User: What is the target, and where does the binder sit?

Expert: The target is Rpo11, a subunit of DNA-directed RNA polymerase from a Euryarchaeota archaeon. The binder, an 83-residue minibinder, lays its fourth helix along a largely hydrophobic surface of helices, strands and loops. All structures and binding outcomes here are predictions from a modelled interface, not measurements.

User: Here is the target sequence: MKLPNLYNDPFCPCNPMEVTVVNKTKNELEFEIHGASETLLGPLMNHTLANSNVEYASYYMGHIVLDNPKFYVRTKKGTPKASVLKAVEKIIADIKITSKAISK
And here is the starting design: GPLEAFEEAKKLGLEYLYLDGEYTEEMQRVFERALDEGFVVMIPQKVLKKIKFSKKHIRKFKKHLRKFKKYLKELERLIKDYN

Predicted structure:
Amino acid sequence: MKLPNLYNDPFCPCNPMEVTVVNKTKNELEFEIHGASETLLGPLMNHTLANSNVEYASYYMGHIVLDNPKFYVRTKKGTPKASVLKAVEKIIADIKITSKAISK
Amino acid sequence: GPLEAFEEAKKLGLEYLYLDGEYTEEMQRVFERALDEGFVVMIPQKVLKKIKFSKKHIRKFKKHLRKFKKYLKELERLIKDYN
């Protein structure tokens, strides 16, 4: 029996996040994000796809016990690693702007 | 719509909600309910400007944003460092 908040908490410290590269080419990157949830992967996919250099991006959770979540990206221009990092930076920037907007 | 997205998220056992689209009173109500139930809510800036906040909801939203930012910074570090 598991506590609901521990499994559904997107920021649970008891499951440290790790990244493992599954497949990498010049224009494709697939990696596992150990400890990730859809709270992270959804926005990451959306912001990665918003980049015009990105042809396709997706994530899938797989089996919660047998699988680690995976993220896939294919670029038409530039490296996939750069596109994912840009997406992360943009989400962080949006959070900072949002935090300032609601502090009034 | 926003209510259907919220109900689907609850059926799946998720604790986050991604709201997109135009501002409506339905979206406002779903945003408030999701925060009250402890969800992490993601919402576009264009809609956020129209959202009406209580002090309780501001506090909850800021706490969730701060935790989400910390999580993203860790991911950024891990992606930069892999080989």

The first trial is E76→K. What does it do?

Expert: Binder E76, in helix 4, touches target V88 and lies near the like-charged E89. The modelled interaction is essentially unchanged. Lysine forms a salt bridge with target E89 but leaves V88, so the effects may cancel.

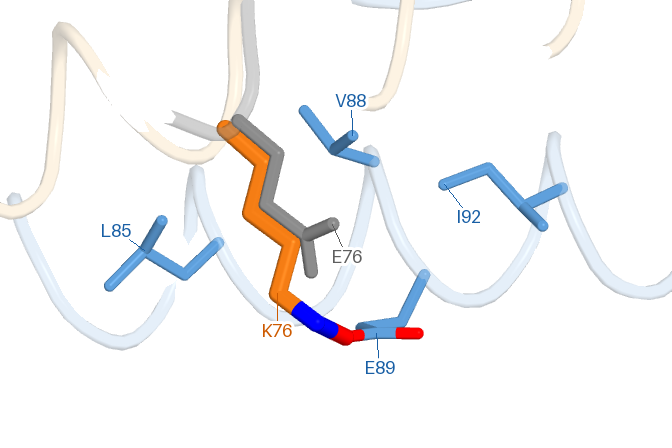
E76→K beside target V88 and E89, with the old side chain gray, the new one orange and target residues blue. The close-ups each come from a single predicted structure, whose polar contacts are dashed; the discussion ignores those that don't recur across predictions.

User: What about Y18→L/Y82→W?

Expert: Binder Y18, in strand 1, grazes target P43, while the binder's loop residue Y82 rests against target V21, L29 and K81. There is no clear predicted gain or loss. Leucine makes no lasting contact, and tryptophan adds target V19 and F31, suggesting room for a larger ring.

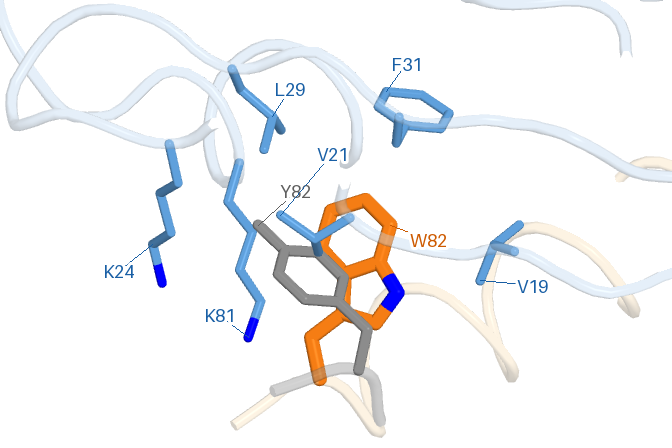
Y82→W among target V19, V21, L29, F31 and K81.

User: And Y18→W alone?

Expert: Replacing that tyrosine, with its light touch on target P43, leaves the modelled interface about level. Tryptophan lies against target P43 and H47, but this patch may be too peripheral to matter.

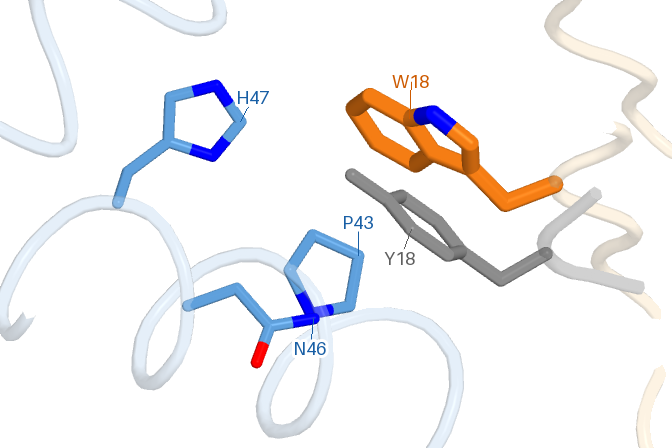
Y18→W near target P43, N46 and H47.

User: How does K67→M/L72→A fare?

Expert: In helix 4, binder K67 touches target F11, and binder L72 sits among target L40, V88, I91 and I92. The modelled interaction holds steady. Methionine leaves F11 and alanine keeps only I92, but binder L75 and I79 pick up hydrophobic contacts that may compensate.

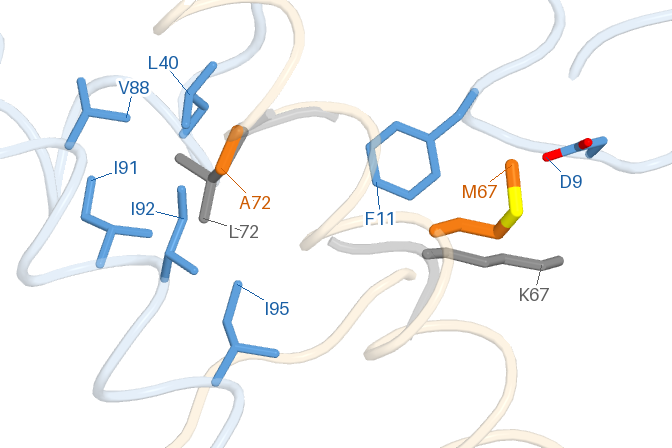
K67→M/L72→A with target F11, L40, V88, I91 and I92.

User: What does E76→H do?

Expert: It replaces the glutamate beside target V88 and E89, with little predicted change. Histidine contacts target L85 and V88 and hydrogen-bonds to E89, while binder L72 loses target L40. As with lysine, relieving the charge repulsion seems insufficient.

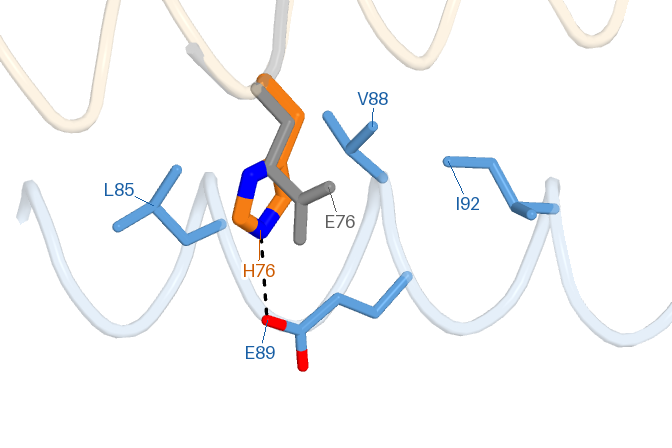
E76→H beside target L85, V88 and E89.

User: And Y16→K?

Expert: Binder Y16, in strand 1, lies against target E38 and T39. The modelled interaction gets weaker. Lysine finds no stable partner, the binder shifts, and its L48 loses target T98. The ring probably helps seat the binder in a way a flexible chain cannot.

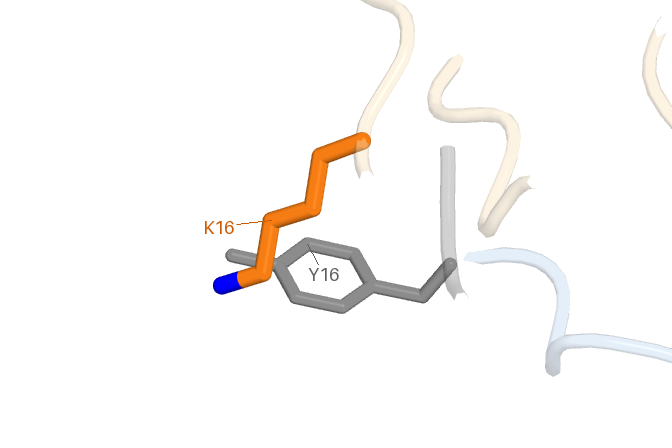
Y16→K, with the old binder laid onto the new pose.

User: What happens with Y18→L/E76→V?

Expert: Binder Y18 skims target P43, and binder E76 touches target V88. The result is a predicted loss. Leucine has no lasting contact, valine meets target L85 and V88, and binder L72 loses target L40. Valine's poor fit to helices might contribute, but neither mutation is tested alone.

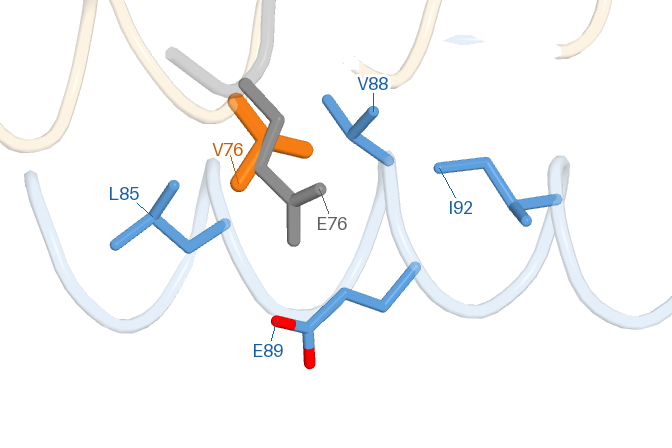
E76→V near target L85, V88 and E89.

User: What about L14→R/K62→V?

Expert: The binder's loop residue L14 brushes target E38, while its K62, in helix 4, touches target I102 and hydrogen-bonds to S103. The modelled interface stays much the same. Arginine holds no contact and valine only grazes I102, so that hydrogen bond looks dispensable.

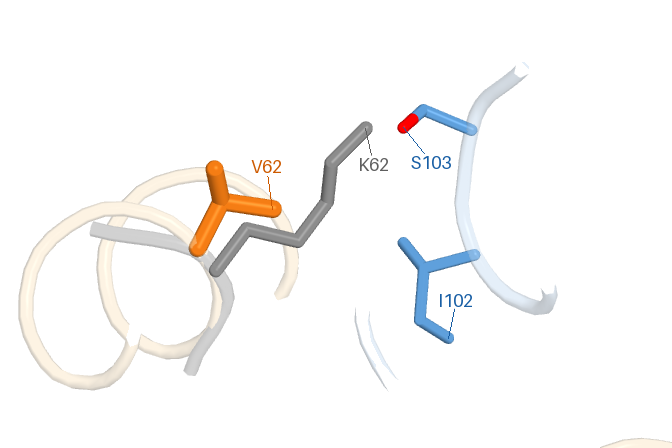
K62→V beside target I102 and S103.

User: And E15→S/I58→K?

Expert: Binder E15, in a loop, lightly touches target N5, D9 and P10, and binder I58, in helix 4, just reaches target I102. The modelled interface improves, making this the best design so far, and both mutations carry forward. Serine sits near target N5 and T39, and lysine near target I102 and K104. These faint contacts explain little. Removing a negative charge near target D9 may help, but neither mutation can be credited alone.

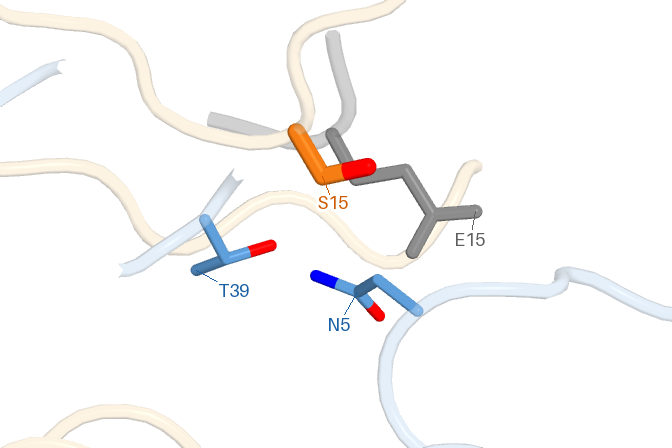
E15→S near target N5 and T39, with the old binder laid onto the new pose.

User: What does Y71→R do to that design?

Expert: Binder Y71, in helix 4, now rests against target P10 and L40. The modelled interaction is about as strong as before. Arginine touches target M17 and hydrogen-bonds to the backbone of N15 and G35, apparently an even trade of ring packing for polar contacts.

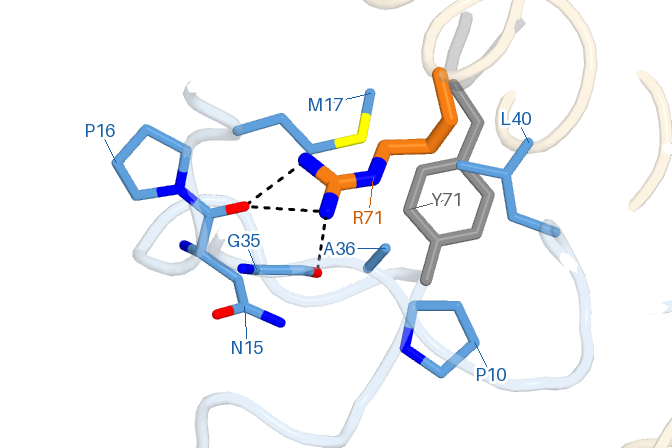
Y71→R among target P10, N15, M17, G35 and L40.

User: How about F53→D?

Expert: Binder F53 reaches from a loop to target I102. The modelled interface deteriorates. Aspartate makes no stable contact, and binder M42 and L48 lose target I95 and T98, respectively. A small charged group is probably a poor cover for this hydrophobic helix face.

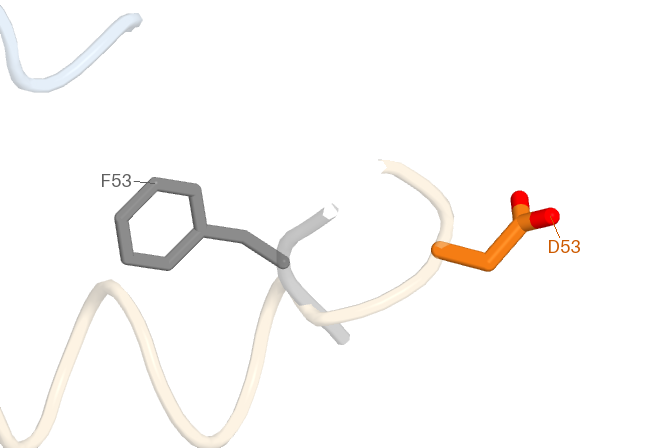
F53→D, with the old binder superimposed on the new pose.

User: And Y16→H/F68→I?

Expert: Here binder Y16 touches target P43, and binder F68, in helix 4, contacts target L40, P43 and I95. The pair brings a predicted loss. Histidine hydrogen-bonds to target S37 and T39, but isoleucine keeps only I95, and binder M42, Q45 and L48 lose contacts. Reduced aromatic packing may be responsible, though the trial cannot separate the mutations.

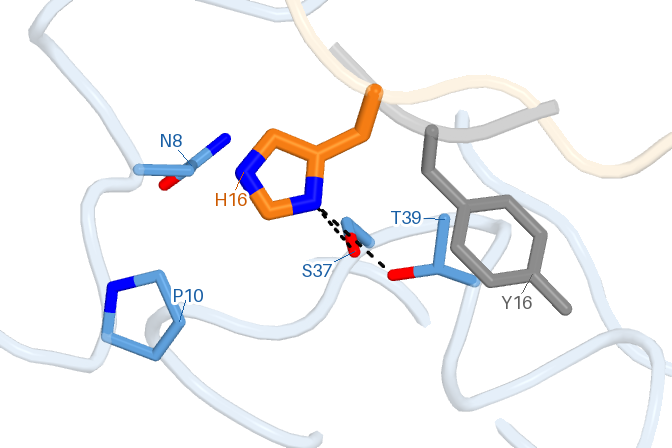
Y16→H near target P10, S37 and T39, with the old binder laid onto the new pose.

User: What does K73→E do?

Expert: Binder K73, in helix 4, lies close to target K96, another positive charge. The modelled interaction gets stronger, and the mutation joins the best design so far. Glutamate only brushes target I92, while binder F68 gains target F11. No salt bridge appears, so relief of repulsion is the likelier reason.

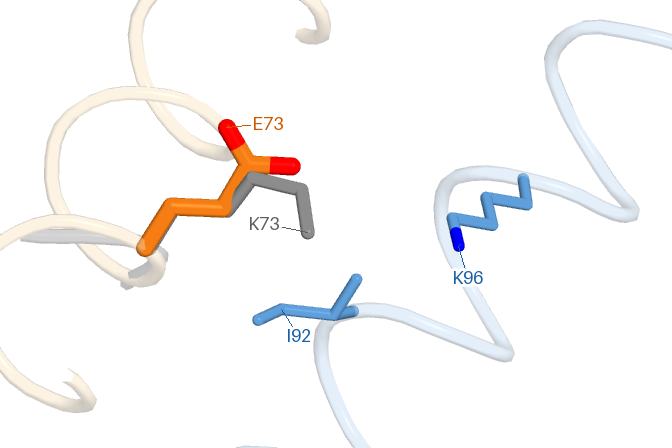
K73→E beside target I92 and K96.

User: What about S15→Y/K62→Y?

Expert: Binder S15 touches target T39, with a backbone hydrogen bond, and binder K62 meets target I102. The prediction hardly moves. Binder Y15 keeps that bond and reaches target Y7, while binder Y62 hydrogen-bonds to the backbone of target S99, I102 and S103. Contacts lost by binder K58 and L65 may offset these additions.

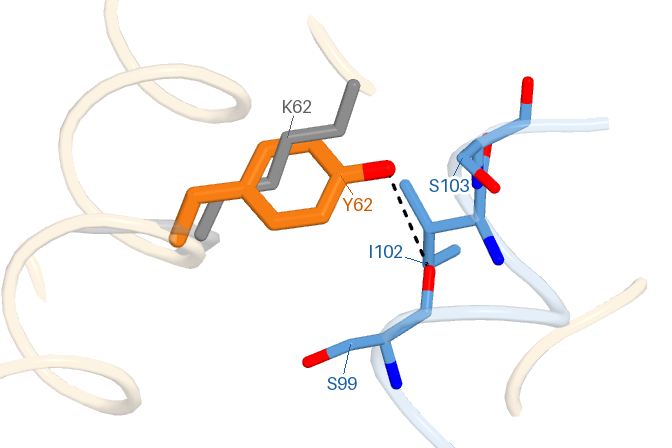
K62→Y beside target S99, I102 and S103.

User: And L14→S?

Expert: Binder L14 now lies against target E38. The predicted gain is large, and the mutation is kept. Serine still touches E38, and some hydrophobic contacts elsewhere disappear, so the contacts do not explain the result. A small polar residue may suit this loop beside an acidic side chain.

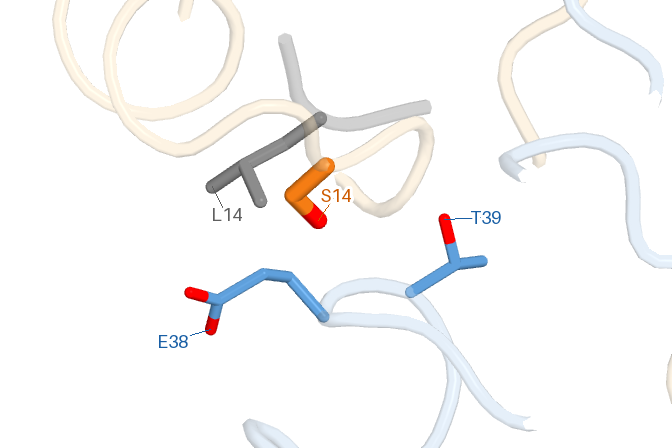
L14→S beside target E38 and T39.

User: How does K80→Y/Y82→I fare?

Expert: Binder K80, in helix 4, touches target L85 and makes a backbone hydrogen bond to K81. Binder Y82 contacts target V21, K24, L29 and K81. The modelled interface is about the same, so neither mutation is kept. Tyrosine preserves the lysine's contacts and isoleucine covers a similar patch, adding target V19, which suggests this end tolerates varied side chains.

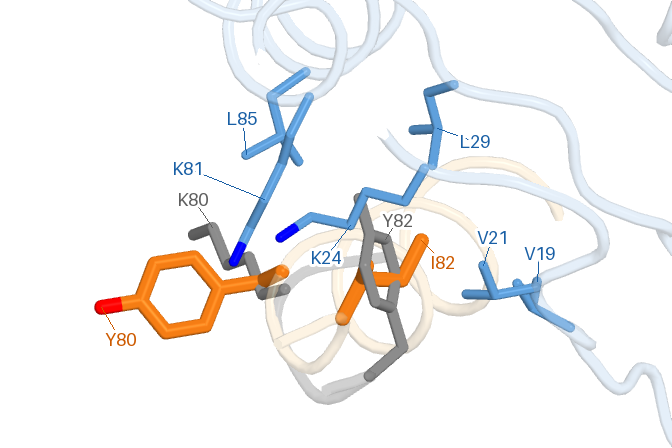
K80→Y/Y82→I with target V19, V21, K24, L29, K81 and L85.

User: Which design is best overall?

Expert: The one carrying L14→S/E15→S/I58→K/K73→E, a large predicted gain over the start, with a confidently modelled interface.

Its sequence is: GPLEAFEEAKKLGSSYLYLDGEYTEEMQRVFERALDEGFVVMIPQKVLKKIKFSKKHKRKFKKHLRKFKKYLEELERLIKDYN

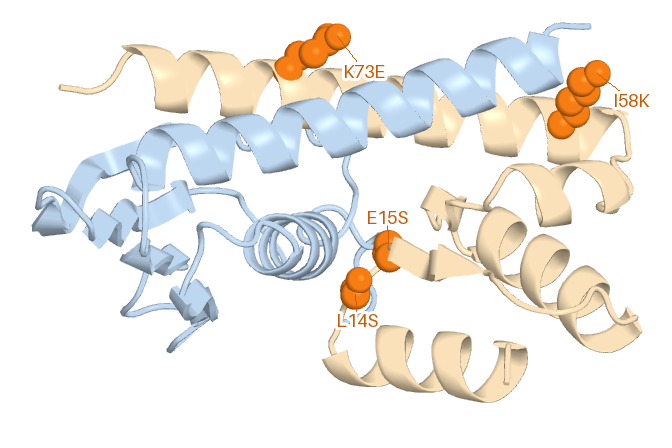
The final complex, with the target pale blue, the binder pale orange and side chains that differ from the start as orange spheres.

User: What does this target want from a binder?

Expert: The predictions favor a hydrophobic face on helix 4. Binder F61, L65 and F68 cover target I95, T98 and I102, binder Y71, L72 and L75 gather around target L40, and binder L78 and I79, followed by Y82, reach the target's strands. There is some latitude, since designs with arginine at 71, alanine at 72, or tryptophan or isoleucine at 82 hold level.

Around that face, they favor serine at binder position 14, serine at 15 together with lysine at 58, and glutamate rather than lysine at 73, near target K96. They also favor keeping the binder's aromatic Y16 and F53, and avoiding Y16→K, F53→D and the pairs Y16→H/F68→I and Y18→L/E76→V. An added hydrogen bond or salt bridge is no guarantee of a predicted gain.